Researcher: One isoleucine in this site lies in a loop, while the target residues around it belong to helices. The target is the late promoter transcription accessory protein from Caudoviricetes sp., or possibly one domain of it, and the design is a 90-residue minibinder.

Target: MKKKKTMPKFEEMELFSKQILFLAEKEELSYIDAVTEHCEKIGLEVEVAATLITPFLVSKISEEARRNNLIEKSPVLPI

Starting binder: DDDDDDDDDEADRRRRKRILLLMLIVEAETSDFIRDRRQNGDDGDEIEEILELYQKFKDLGEQATKNPDDEDLYKKFIEALREILAKIAN

Co-folded model of the target and the binder:
Amino acid sequence: MKKKKTMPKFEEMELFSKQILFLAEKEELSYIDAVTEHCEKIGLEVEVAATLITPFLVSKISEEARRNNLIEKSPVLPI
Amino acid sequence: DDDDDDDDDEADRRRRKRILLLMLIVEAETSDFIRDRRQNGDDGDEIEEILELYQKFKDLGEQATKNPDDEDLYKKFIEALREILAKIAN
């Protein structure tokens, strides 16, 4: 297919956001983890992904960060 | 003779990606917040406080990216993240 005149940027951003929302719900991931997992699957650089994140998705990720959902607990190691 | 030492590298890579993405998101949120405050003729003390928090956050993110297995740096980065986002929300 001819992508020379490419899909408008906002359509790419909407598709990306829908994919992230779907992935987060399906796998019960945080939105930030859904973004990073999706980037790994398709080989997308995070810097490029950041240009595709809608303001709506930014708000969701910021809410998660404020709730301290982004600190992972280490496995408990016995002494 | 095939050891699985690469597991640590993958965990480090995932943390670096998380840190980078969070830094990009906070940069955008901070810029929008400051723009809104300046357009409303806002208090320069609040803007200065936000800029100081952002610089600390950015410095910690760069350090945590260079040392992704340092849990103390990562926790400090996340605490700085929460501080700046709390200021923006309030």
């Amino acid at each position: 297919m001819k992508k020379k005149k490419t899909m408008p940027k906002f359509e790419e951003m909407e598709l990306f956001s829908k994919q992230i929302l779907f992935l987060a719900e399906k796998e019960e991931l945080s939105y930030i983890d859904a973004v990073t997992e999706h980037c790994e699957k398709i080989g997308l650089e995070v810097e490029v992904a950041a240009t595709l994140i809608t303001p709506f998705l930014v708000s969701k990720i910021s809410e998660e960060a404020r709730r301290n959902n982004l600190i992972e607990k280490s496995p408990v190691l016995p002494i | 003779d095939d050891d699985d030492d690469d597991d640590d590298d993958e965990a480090d890579r995932r943390r670096r990606k998380r840190i980078l993405l969070l830094m990009l998101i906070v940069e955008a949120e901070t810029s929008d917040f400051i723009r809104d405050r300046r357009q409303n003729g806002d208090d320069g003390d609040e803007i200065e406080e936000i800029l100081e928090l952002y610089q600390k956050f950015k410095d910690l993110g760069e350090q945590a990216t260079k040392n992704p297995d340092d849990e103390d740096l990562y926790k400090k980065f996340i605490e700085a993240l929460r501080e700046i986002l709390a200021k923006i929300a309030n």

Modeller: That loop residue is the target's I53. The binder faces the target with its first and third helices. Every structure and outcome here is computed, not measured.

Researcher: The starting design is the incumbent. Its E29 rests on target V58, and its R82 on target A65 and N68. Real talk, is E29D+R82I bad news for binding?

Modeller: Yes, predicted binding suffers, and no reliable pose emerges. Both replacements shorten the side chain and may lose reach, but their effects can't be separated.

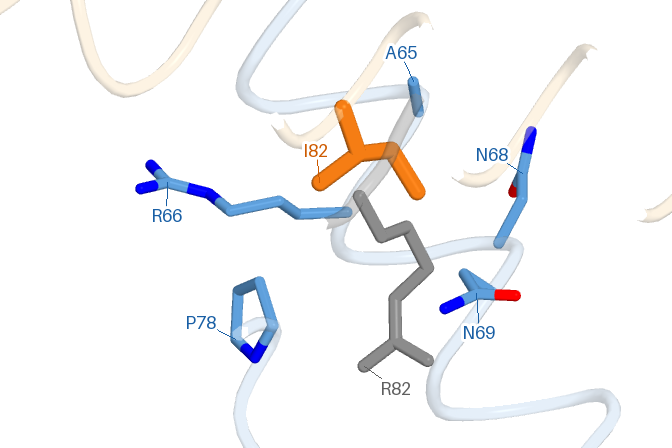
R82I near target A65, R66, N68 and N69, with the old side chain gray, the new one orange and the target's residues blue. The close-ups each come from a single predicted structure, whose polar contacts are dashed; a bond that most other predictions lack is treated as absent in the text.

Researcher: Binder R14 grazes target E40. Binder R18 lies against I32, forms a salt bridge with D33 and hydrogen-bonds to the L70 backbone. Does the R14K+R18P candidate bind more tightly than the incumbent?

Modeller: No, far less tightly in the prediction, with no dependable pose. I suspect the proline, which removes the charge facing D33 and tends to break helices, though this pair doesn't isolate it.

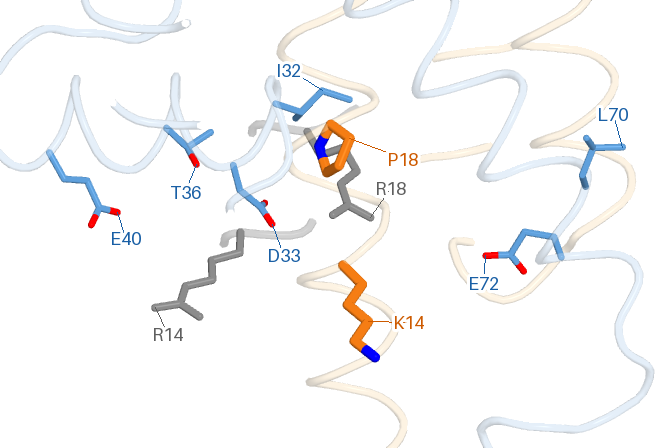
R14K+R18P near target I32, D33, T36, E40 and L70.

Researcher: Binder K17 lies across target T36 and V46. Does K17L undermine what the incumbent does well?

Modeller: Yes, it badly undermines predicted binding and leaves the pose uncertain. Lysine offers a greasy stem with a positive tip, and leucine may lack the reach or charge for this acidic neighbourhood.

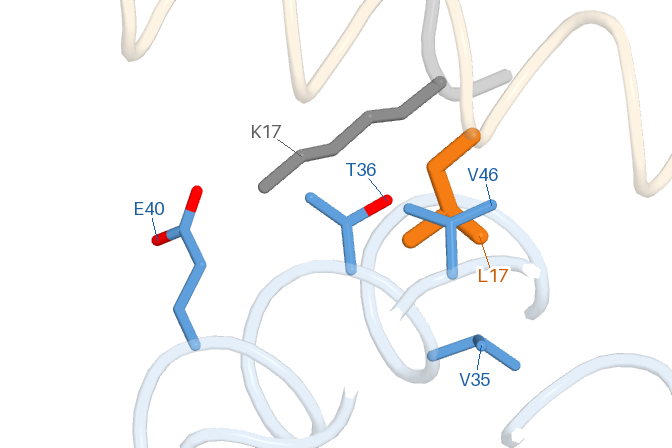
K17L near target V35, T36, E40 and V46.

Researcher: Binder L22 touches target I32 and L70. With L22Y, would the complex be more or less stable?

Modeller: More stable, by prediction, so this becomes the incumbent. Y22 keeps I32 but leaves L70. Binder R18 and Y74 lose their hydrogen bonds to the L70 backbone, and binder I78 loses target I71. Those losses don't explain a gain, though the larger ring may fill the hydrophobic space better.

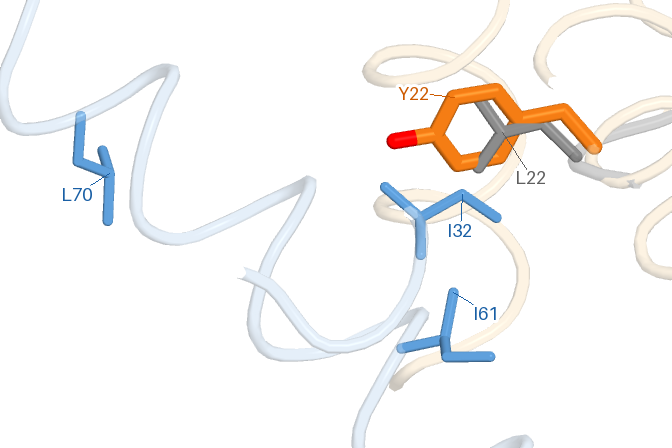
L22Y beside target I32, I61 and L70.

Researcher: Binder R18 pairs with target D33, and binder L85 sits against S62 and R66. Is R18Q+L85F bad news for binding?

Modeller: No, the predicted news is neutral, and the incumbent stays. Q18 hydrogen-bonds to D33 and touches I32 and T36. F85 adds A65, while binder I25 picks up I53 and V58. Extra packing might offset the lost salt bridge, or both mutations might be harmless.

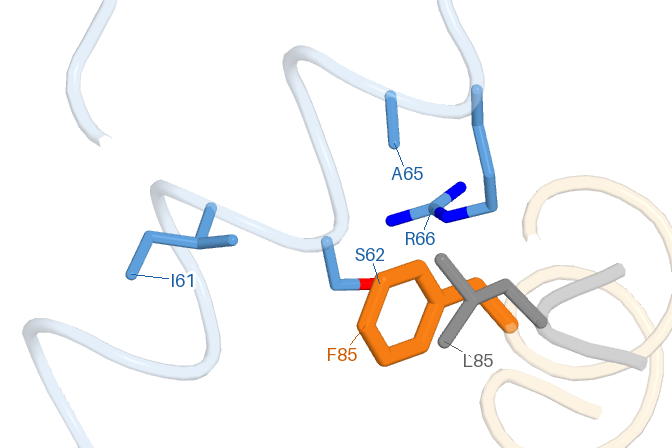
L85F beside target I61, S62, A65 and R66.

Researcher: Binder R82 now leans on target N69 and hydrogen-bonds to it. Does the R82Y candidate bind more tightly than the incumbent?

Modeller: No, less tightly, as modelled. Y82 lies on R66 instead. Binder K17 trades V46 for T36, I25 trades I61 for I53, E29 loses V58, and K75 gains E72. A rigid ring may suit this polar spot less than a flexible, positive chain.

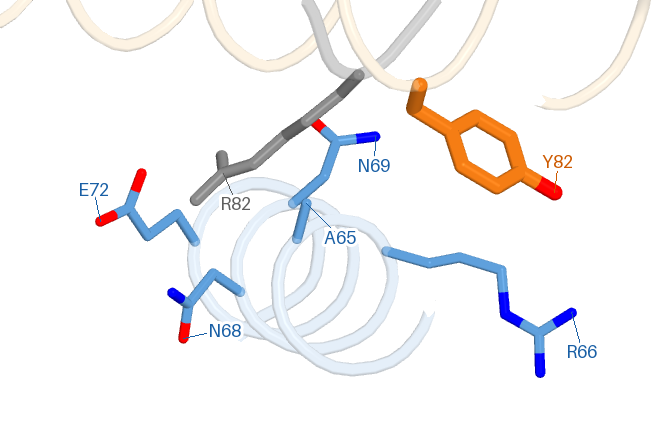
R82Y among target A65, R66, N68, N69 and E72.

Researcher: Binder E29 touches target V58, and binder L85 touches S62 and R66. Does E29F+L85V undermine the incumbent?

Modeller: Yes, predicted binding falls sharply and the pose shifts. F29 contacts V58 and I61, while V85 leaves its old partners for I61. Binder I25 moves from I61 to L57, and Y22 gains target I79. Added bulk on one helix and lost bulk on the other may tilt the binder, but neither mutation can be singled out.

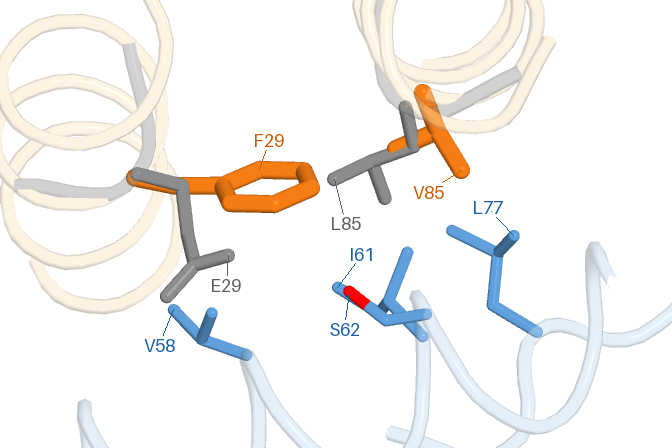
E29F+L85V near target V58, I61 and S62, with the old binder laid onto the new pose.

Researcher: Binder L20 rests on target V46. Would L20H make the complex more or less stable?

Modeller: About equally stable in the prediction, so it isn't kept. H20 touches V46 and E47, and binder I25 gains I53, but binder K17 and L21 lose V46. The position seems to tolerate a polar side chain.

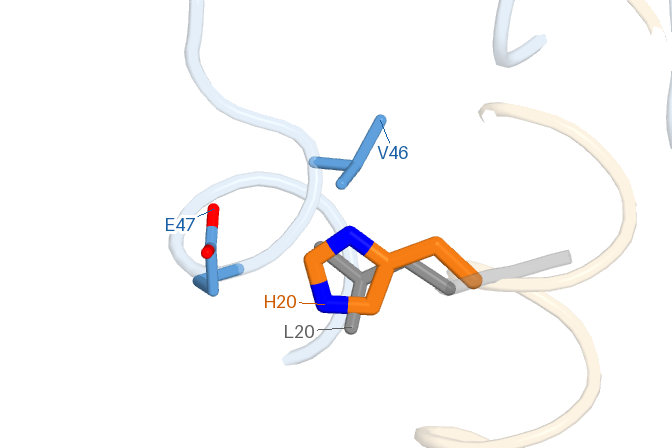
L20H beside target V46 and E47.

Researcher: Back to binder E29, against target V58. Real talk, is E29G bad news?

Modeller: Yes, predicted binding suffers greatly, and no trustworthy pose remains. Glycine has no side chain to cover V58 and can loosen a helix. Either could contribute.

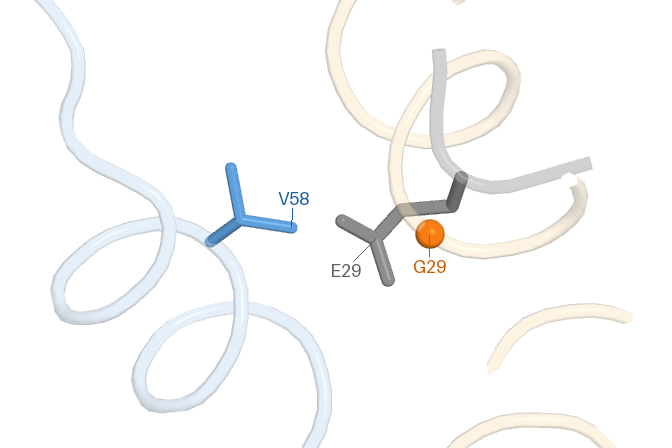
E29G next to target V58.

Researcher: Binder A86 only brushes target R66. Does the A86D candidate bind more tightly than the incumbent?

Modeller: Yes, it is predicted to bind more tightly, and it takes over, carrying Y22 along. D86 forms a salt bridge with R66, which probably turns a glancing contact into a useful one.

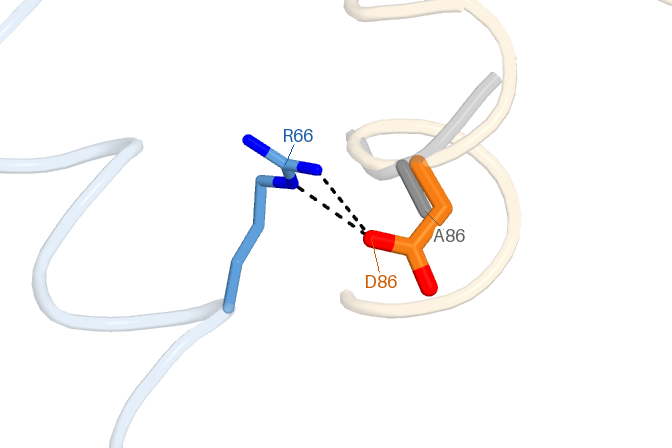
A86D next to target R66.

Researcher: In this incumbent, binder L20 touches target V46 and E47. Does L20R undermine what already works?

Modeller: No, it builds on it in the prediction and is carried forward. R20 keeps V46 and forms a salt bridge with E47, and binder R18 gains contact with E72. Arginine plausibly serves both neighbours, with its stem on the valine and its charge at the glutamate.

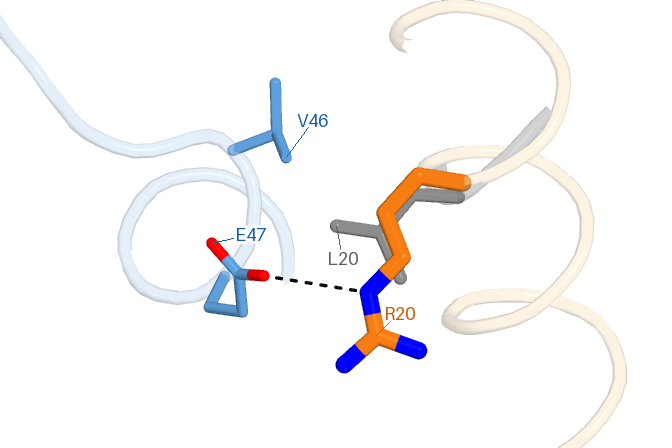
L20R beside target V46 and E47.

Researcher: Take that R20, lying on target V46 and paired with E47. Would R20D leave the complex more or less stable?

Modeller: Less stable, as computed, so arginine stays. D20 hardly reaches V46, and the salt bridge is gone. A short acid probably both packs poorly and repels E47.

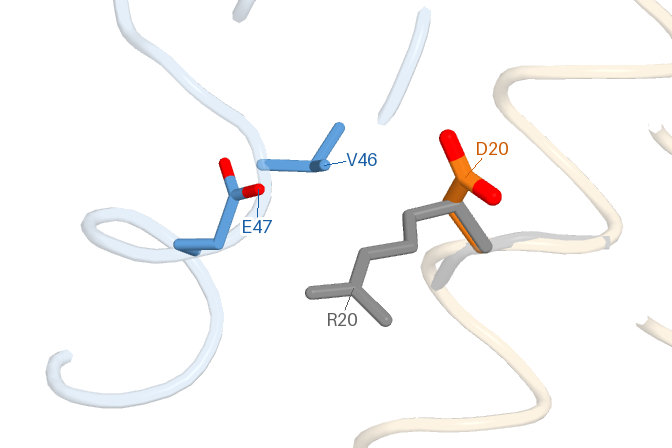
R20D beside target V46 and E47.

Researcher: Binder L21 nestles against target I32 and V35. Is L21F bad news for binding?

Modeller: No, it's neutral news in the prediction, and leucine stays. F21 keeps both partners and adds V46, A49, A50 and I53. However, binder R15 loses a salt bridge with E72, R18 loses its packing there, and binder I78 loses L70. The gains and losses may cancel.

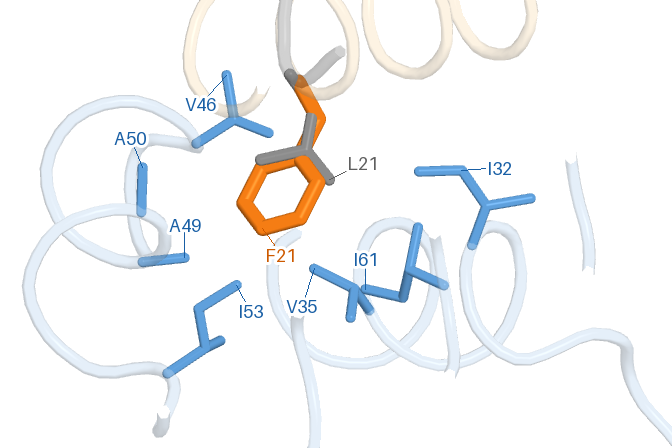
L21F among target I32, V35, V46, A49, A50 and I53.

Researcher: Binder I78 touches target L70, while binder N90, in a loop, has no lasting contact. Does I78L+N90Q bind more tightly than the incumbent?

Modeller: Yes, more tightly by prediction, and both mutations are kept. L78 lies against N69 instead, and Q90 still has no regular partner. Leucine favors helices more than isoleucine does, which could help, but the contacts don't explain the gain and neither mutation can claim it alone.

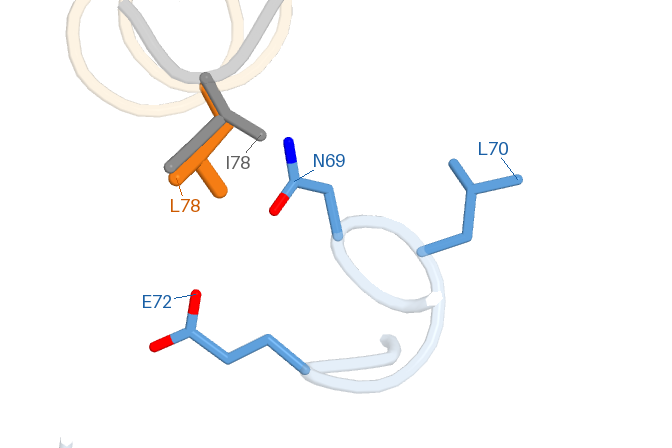
I78L near target N69, L70 and E72.

Researcher: Binder R14 now forms a salt bridge with target E37, and binder R82 rests on R66. Does R14K+R82K undermine the incumbent?

Modeller: No, it is predicted to keep pace, and the incumbent stands. The lysines preserve those contacts, though binder Y74 loses E72. A long, positive side chain seems sufficient at both positions. That also adds to the suspicion that proline caused the earlier loss with R14K+R18P.

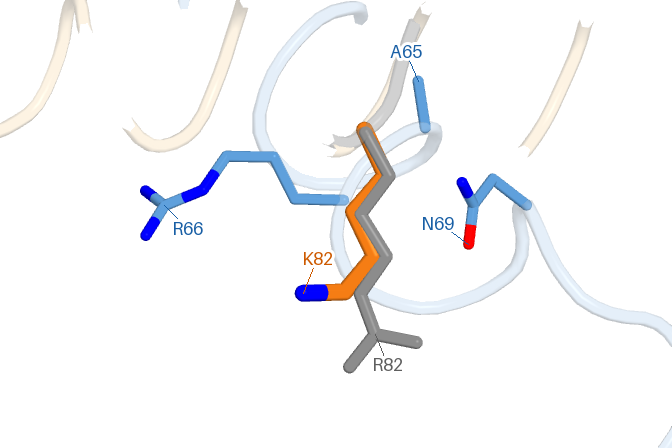
R82K near target A65, R66 and N69.

Researcher: Binder E79 has no consistent contact with the target. Would E79Q make the complex more or less stable?

Modeller: About equally stable, as modelled, so it isn't adopted. Q79 merely skims target N69, which suggests the position is too peripheral for its charge to matter much.

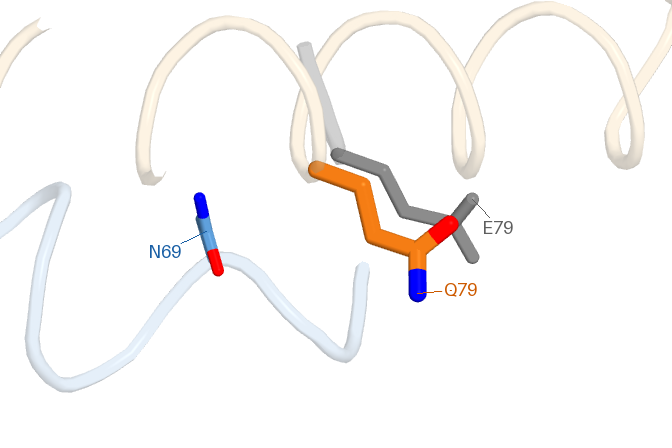
E79Q near target N69.

Researcher: Binder D86 has its salt bridge with target R66. Real talk, is D86N bad news?

Modeller: No, predicted binding is about level, and D86 stays. N86 hydrogen-bonds to R66, while binder R82 gains N69 and Y74 loses E72. So the earlier gain over alanine may come from giving R66 a polar partner, with a full charge being optional.

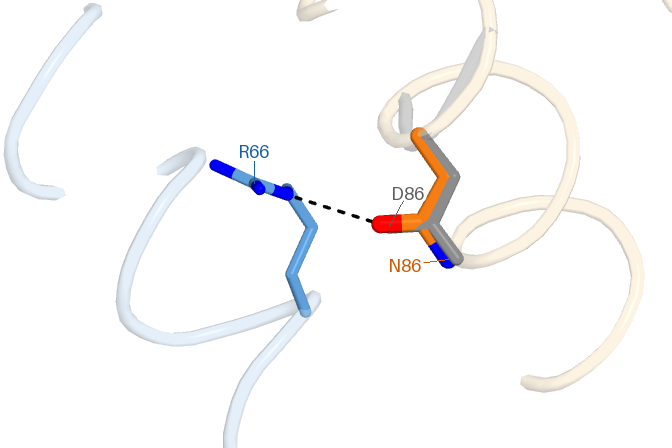
D86N next to target R66.

Researcher: Which design comes out best overall?

Modeller: The one carrying L20R+L22Y+I78L+A86D+N90Q. Its predicted binding is far better than the starting design's, and its interface is modelled with confidence.

Final binder: DDDDDDDDDEADRRRRKRIRLYMLIVEAETSDFIRDRRQNGDDGDEIEEILELYQKFKDLGEQATKNPDDEDLYKKFLEALREILDKIAQ

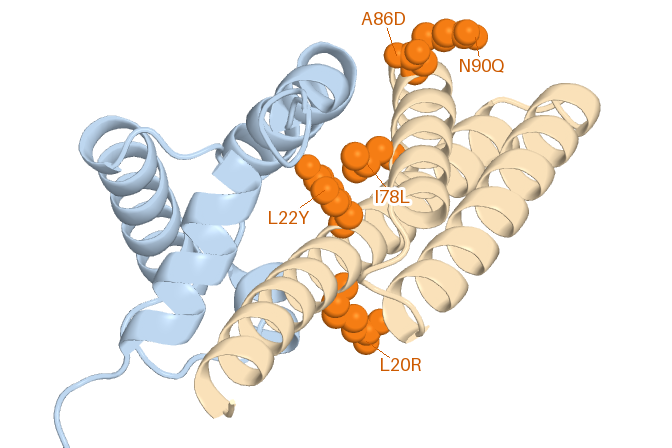
The final complex, with the target pale blue, the binder pale orange and the side chains that differ from the start as orange spheres.

Researcher: What does this target want from a binder?

Modeller: The predictions favor a hydrophobic centre with well-matched polar residues around it. On the binder's first helix, L21 covers target I32 and V35, Y22 covers I32, I61 and A65, L24 meets E47 and A50, and I25 meets I61. Tyrosine outdoes leucine at 22, while a ring at 21 brings no net gain. On the third helix, L78, L81 and L85 lie along target N69, A65, S62 and R66.

Around that centre, the predictions favor long, positive side chains facing the target's acids: binder R14 at E37, R18 at D33 and E72, and R20 at E47. Target R66 suits aspartate or asparagine at binder 86, and arginine or lysine serves at 82. Keep binder K17, and keep E29 against target V58, since every candidate altering either fares worse.

The predictions argue against leucine at binder 17, an acid at 20, glycine at 29 and tyrosine at 82. Proline at 18 and valine at 85 are also suspect, though each appears only alongside another mutation.